# Side-chain swaps in a minibinder against MsrA

The target is bacterial peptide methionine sulfoxide reductase MsrA.

Target sequence: MKKFFLLLMALMLISCSGQEQRPINKKLKKMNIDKNNLEYIVFGGGCFWCVESCFNMLNGVDKAVSGYSGGHTKNPTYEEVCTGETGHAEVVQIAYDPQIISYEQLMEVFFFLHDPTQLNRQGNDIGTQYRSVIFYKDEAEKQKAEAALKKSEESGKWPGKYVTEFAQLEKFWPAETYHQGYYWENPNTPYCSAVVGPKIQKFKDYFGEKGWLKPEEN

Starting binder sequence: MLSEDETIELIERIFDTVLRRYGDNREILKAARRFLLRQFQQSASPRIRMVLRRYLVRVYRALKRQ

Folding the sequences together gives this model.
Amino acid sequence: MKKFFLLLMALMLISCSGQEQRPINKKLKKMNIDKNNLEYIVFGGGCFWCVESCFNMLNGVDKAVSGYSGGHTKNPTYEEVCTGETGHAEVVQIAYDPQIISYEQLMEVFFFLHDPTQLNRQGNDIGTQYRSVIFYKDEAEKQKAEAALKKSEESGKWPGKYVTEFAQLEKFWPAETYHQGYYWENPNTPYCSAVVGPKIQKFKDYFGEKGWLKPEEN
Amino acid sequence: MLSEDETIELIERIFDTVLRRYGDNREILKAARRFLLRQFQQSASPRIRMVLRRYLVRVYRALKRQ
Repeated sequence: MKKFFLLLMALMLISCSGQEQRPINKKLKKMNIDKNNLEYIVFGGGCFWCVESCFNMLNGVDKAVSGYSGGHTKNPTYEEVCTGETGHAEVVQIAYDPQIISYEQLMEVFFFLHDPTQLNRQGNDIGTQYRSVIFYKDEAEKQKAEAALKKSEESGKWPGKYVTEFAQLEKFWPAETYHQGYYWENPNTPYCSAVVGPKIQKFKDYFGEKGWLKPEEN
Repeated sequence: MLSEDETIELIERIFDTVLRRYGDNREILKAARRFLLRQFQQSASPRIRMVLRRYLVRVYRALKRQ
């Protein structure tokens, strides 16, 4: 009885820890987005592969594009940013239809996906390129960002002082083409399997239940 | 299979040699950069990633001097 029960519990734990593989190369169906009404936001919260993948799954998001912003160099490359010497953060630019998904909903997802209390790192990704940062285009967007941060702090999801940087957006530099959709092409690398995939699965479980995700195409 | 410590020691041995003997050879440094970057993108080990990043910085600086 006890040994059988312990074996069943162990199998359930193994099943839970390894069961949900990352989505394979399924094309997500876009909703009825009005491309004449798109708004754009830019922020970073760790490795942009995860952030990009998650935001591209949201209903009302036209496109999330991986890139760099906030540094002092022009035309940055991934290898340059990886040195930590450019001042750039890994960021995602999100084009969205505000009639379908709000700025506040996007910020809820942003503060869900990463720990905003970790200065110049995200988990085991250490470096200024992995910092929590919101790039605002004007004062109105800055005020919305500040309000969203306050709401997230009051929720208690992340215990500790938020260290998210607010900076005025000067330039968004798109990352190299191979970075766009990287997780979908490379789900089984050690990093993607251990770091990116689990974050995406938590995102899907939570926001899928809320009804915020695009329907999958058949 | 190499342990994490053995992997780090191998990286250090190889890339210390690359930088000392071939530090002014652009094509060898570019090849070193490609290898270091590929390993950095794929590794799940924080310690290995920190070592790879350290050599990426040194190779980047050596390339800039040219």

All structures and binding effects here are a prediction model's estimates, and none has been measured.

## The third helix and its neighbors

Round 1 tries P46I on the starting binder, which serves as the template, or best design so far. Given this swap, the model expects greatly diminished binding. Binder Pro46, early in the third helix, rests against target Asn124, whereas the isoleucine variant cannot be placed reliably on the target. Proline's constrained backbone may help position the helix. The swap is dropped.

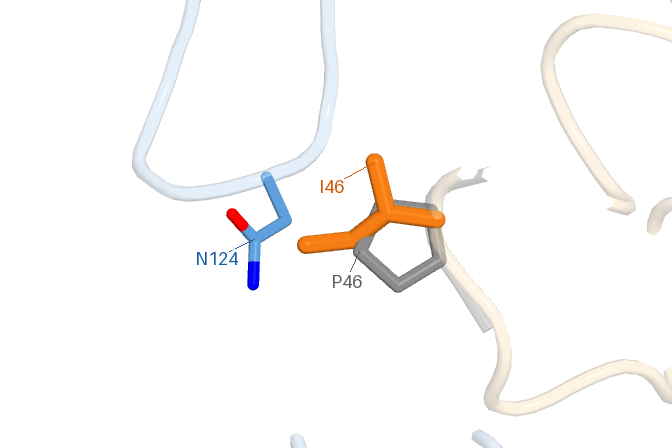
P46I beside target Asn124, with the old side chain gray, the new one orange and target residues blue. Throughout, dashed lines are the polar contacts of just the one model drawn; some don't hold up in repeat predictions, and the text doesn't count them.

Taken on its own, R49N in round 2 is predicted to disfavor binding strongly. Binder Arg49 forms a salt bridge with target Asp125, hydrogen-bonds to Tyr130 and lies against Tyr191. With asparagine, no dependable complex emerges, plausibly because it lacks both the charge and the reach. Arg49 stays.

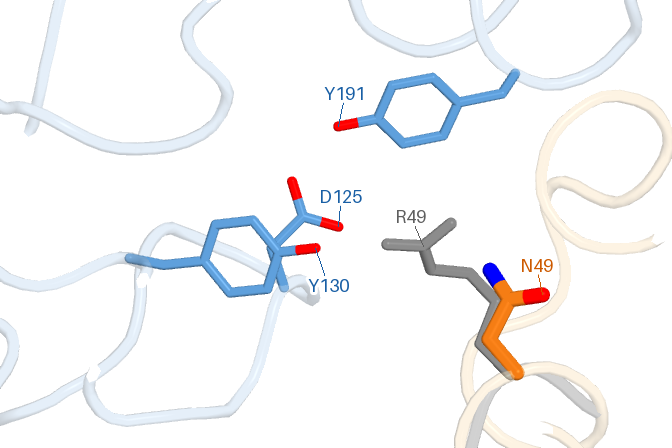
R49N with target Asp125, Tyr130 and Tyr191.

In the presence of F40N, in round 3, modelled binding is sharply diminished. Phe40, on the binder's second helix, covers target Cys82, and the variant's placement is uncertain. A small polar amide is probably a poor substitute for a ring against this largely nonpolar side chain. The template is unchanged.

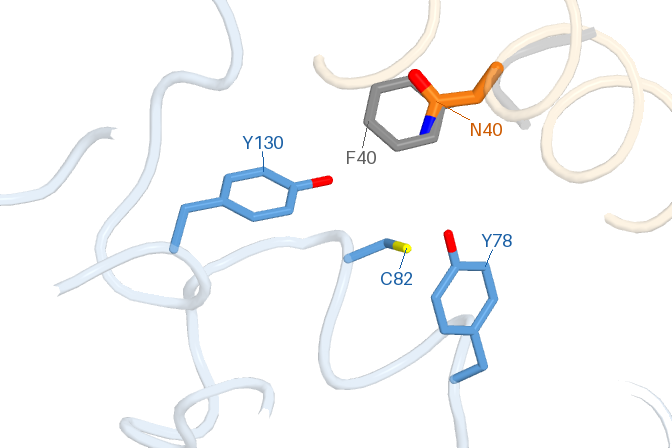
F40N with target Tyr78, Cys82 and Tyr130.

The P46F variant of round 4 is predicted to associate far less readily than the template. No trustworthy arrangement shows what replaces the contact with target Asn124. Since branched and aromatic replacements fare alike, hydrophobic bulk seems unable to stand in for the shape of binder Pro46, which is retained.

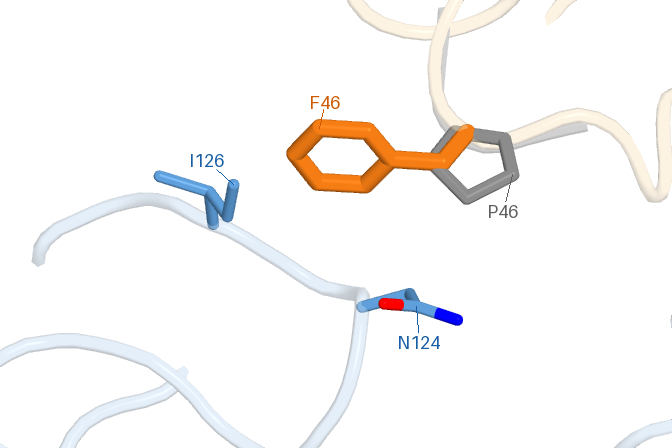
P46F near target Asn124 and Ile126.

Round 5 combines A44F/M50V. Given these swaps, the model expects much weaker binding. In the template, Ala44 in the binder's loop touches target Pro190, and binder Met50 in the third helix meets target Ile126. The variant has no convincing bound position. Crowding at 44 and lost reach at 50 are both possible causes, and both swaps are discarded.

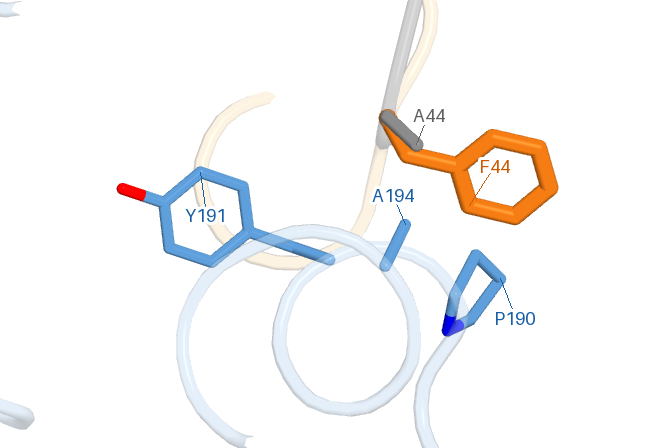
A44F with target Pro190, Tyr191 and Ala194.

## The target's aromatic patch and the surface around Cys82

Taken as a pair, Q41M/Q42F in round 6 is predicted to favor binding. On the binder's second helix, Met41 keeps glutamine's contacts with target Trp49 and Tyr78, exchanges the hydrogen bond to Tyr178 for packing, and reaches Tyr182. Binder Phe42 preserves the backbone hydrogen bond with target Tyr191 while adding contact with Cys16, Thr189 and Pro190.

Nonpolar side chains apparently suit this ring-rich surface, even though binder Arg49 loses its hydrogen bond to target Tyr130. Neither swap can be credited alone, and both enter the template.

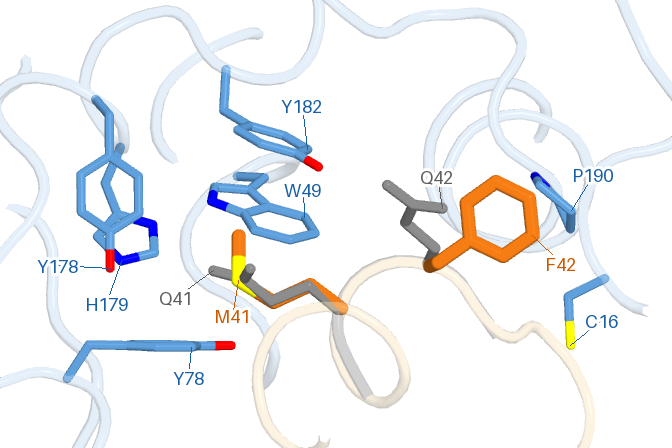
Q41M/Q42F with target Trp49, Tyr78, Tyr178, Tyr182 and Pro190.

With R53Q present in round 7, modelled binding is enhanced. Arg53, on the binder's third helix, hydrogen-bonds to the target backbone at Cys82 and Ile126, while Gln53 here keeps only the bond to Cys82. The contacts do not explain the gain, although a neutral amide may cost less to bury than a charge. Gln53 is carried forward.

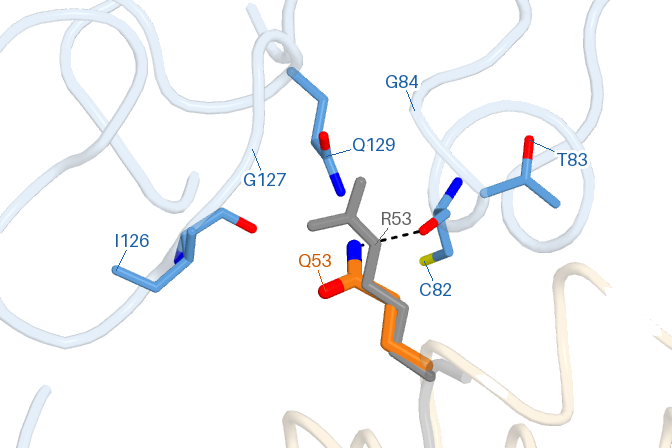
R53Q with target Cys82, Thr83, Ile126 and Gln129.

Round 8's F40L/Y60A variant is expected to associate far less readily than the template. It removes the rings that binder Phe40 lays on target Cys82 and that binder Tyr60, in the third helix, lays on target Glu80 and Thr83. The model no longer settles on a complex. Lost aromatic packing is a likely cause, though the two swaps cannot be separated, and neither is kept.

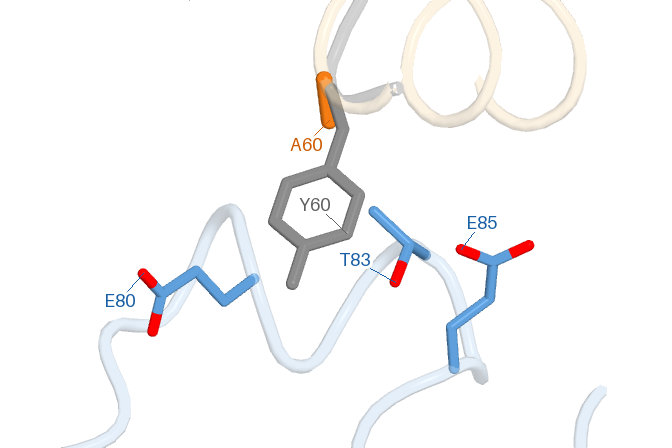
Y60A with target Glu80, Thr83 and Glu85.

Given F40Y in round 9, the model expects essentially unaltered binding. Binder Tyr40 still covers target Cys82 and adds a hydrogen bond to target Tyr130, to no evident benefit. Read alongside F40N, this suggests that the ring matters more than a polar group. The template keeps Phe40.

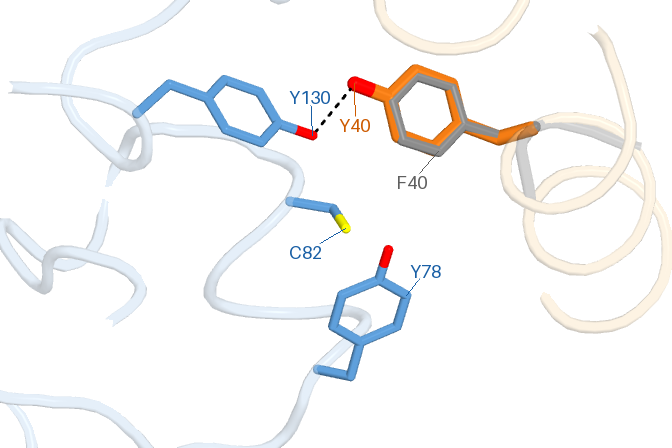
F40Y beside target Tyr78, Cys82 and Tyr130.

By itself, L37V in round 10 is predicted to favor binding. Val37, on the binder's second helix, meets target Tyr78 and Glu79 just as leucine does, while binder Leu56 gains contact with target Cys82. The shorter side chain may let the helices sit more snugly against the target. Val37 joins the template.

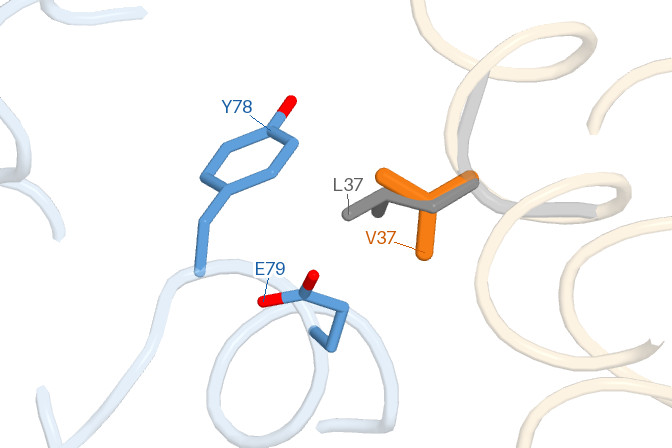
L37V with target Tyr78 and Glu79.

## The binder's loop and outlying positions

In the presence of A44I, in round 11, computed binding is greatly diminished. Binder Ala44 touches only target Pro190, whereas isoleucine also reaches Tyr191 and Ala194. However, binder Phe42 loses its packing on target Pro190 and its backbone bond with Tyr191, and binder Met41 parts from target Tyr178. The larger residue seems to wedge its neighbors away, so added local contact can come at a net cost. Ala44 stays.

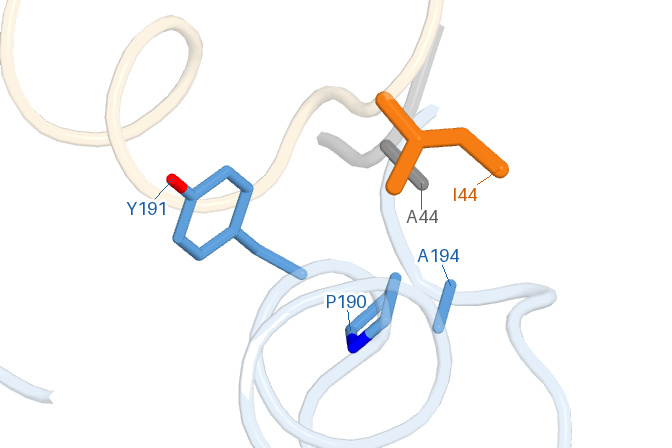
A44I with target Pro190, Tyr191 and Ala194.

The Y22H/A44V variant of round 12 is predicted to associate much less readily than the template. Tyr22, on the binder's first helix, only grazes target Met1, and histidine makes no lasting contact. Binder Val44 touches target Pro190 and Ala194, but binder Met41 and Phe42 suffer the same losses as with isoleucine. That repetition points to bulk at 44, without ruling out an effect of His22. Both swaps are dropped.

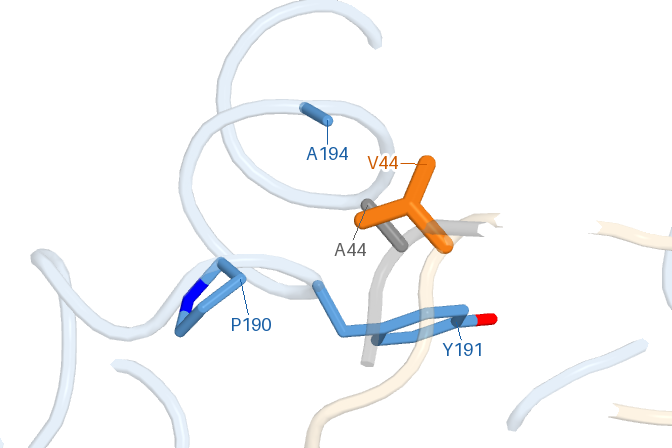
A44V beside target Pro190, Tyr191 and Ala194.

Given I28G/S43A in round 13, the model expects binding to stay about the same. Position 28, on the binder's second helix, makes no persistent target contact with either residue, and loop position 43 only brushes target Tyr191 before and after. Binder Phe42 picks up target Ser15, with no apparent reward. Both swapped sites seem peripheral, and the template stands.

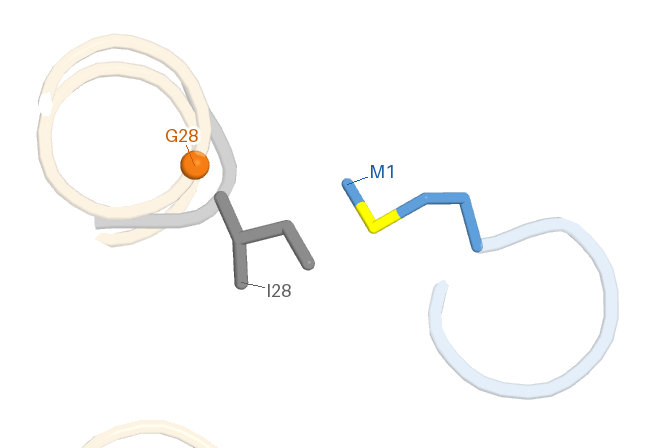
I28G with target Met1.

## Along the binder's helices

Taken alone, F42M in round 14 is predicted to be neutral for binding. Binder Met42 gives up target Pro190 but keeps the contact with Thr189 and the backbone hydrogen bond with Tyr191. The ring therefore seems dispensable when another nonpolar side chain preserves these interactions. Phe42 remains in the template.

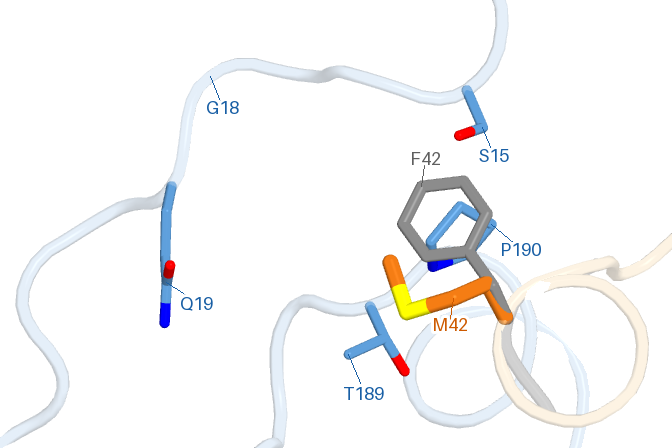
F42M with target Ser15, Thr189 and Pro190.

With L56H present in round 15, modelled binding is much diminished. Leu56, on the binder's third helix, lies against target Cys82 and Thr83. Histidine retains these partners, touches target Glu79 and hydrogen-bonds to its backbone, so the contacts alone do not account for the loss. Burying a polar ring may cost more than the new bond repays. Leu56 is kept.

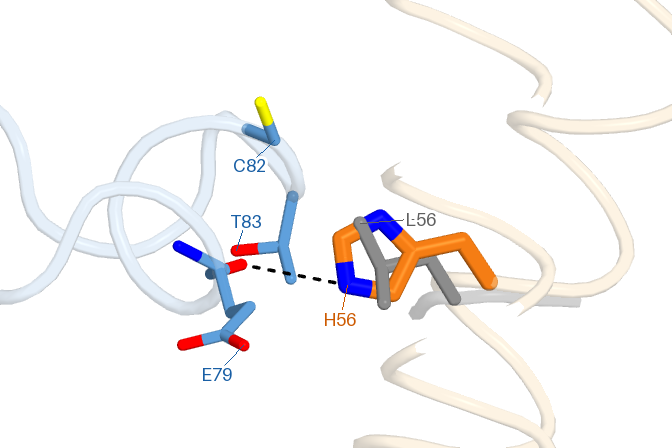
L56H with target Glu79, Cys82 and Thr83.

Round 16's I14V variant is expected to associate about as readily as the template. Ile14, on the binder's first helix, has no consistent partner on the target, while valine meets target Leu7 and Leu11. This nonpolar contact near the target's N-terminus apparently adds little, and the swap is not adopted.

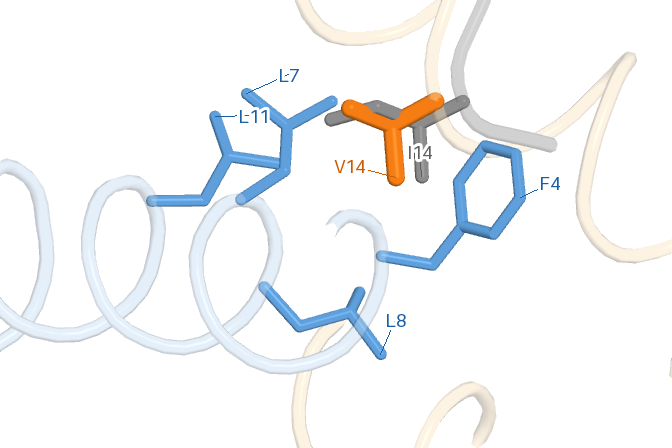
I14V with target Phe4, Leu7, Leu8 and Leu11.

## The whole interface

The best design overall is the template from round 10, carrying L37V/Q41M/Q42F/R53Q. It is predicted to bind far better than the starting binder. Its complex is modelled with confidence, and in it binder Gln53 hydrogen-bonds to the target backbone at Ile126 as well as Cys82.

Final binder sequence: MLSEDETIELIERIFDTVLRRYGDNREILKAARRFLVRQFMFSASPRIRMVLQRYLVRVYRALKRQ

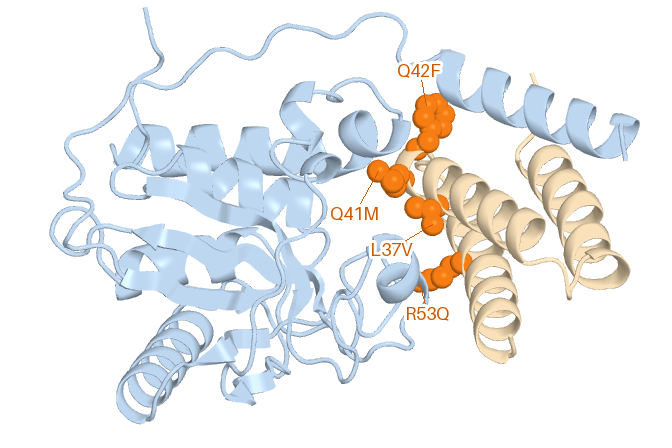
The final complex, with the target pale blue, the binder pale orange and the L37V/Q41M/Q42F/R53Q side chains as orange spheres.

Against MsrA, the predictions favor an interface carried by the binder's second and third helices and the loop between them. They prefer a nonpolar pair at binder positions 41 and 42, with methionine among target Trp49, Tyr78, Tyr178, His179 and Tyr182, and phenylalanine or methionine beside target Thr189, its backbone bonded to Tyr191. Along the target stretch from Tyr78 to Thr83, they favor a binder with compact valine at 37, an aromatic ring at 40, glutamine over arginine at 53 and leucine at 56.

The predictions also favor keeping the binder's small Ala44, its rigid Pro46 and its positively charged Arg49, which faces target Asp125. Binder Met50 and Tyr60 are prudent to retain, though each is changed only alongside another swap, and the salt bridge from binder Arg61 to target Glu85 is untested. The changes to avoid are added bulk at 44, large hydrophobic replacements at 46, asparagine at 40 or 49, and histidine at 56, even where the new side chain offers extra contacts.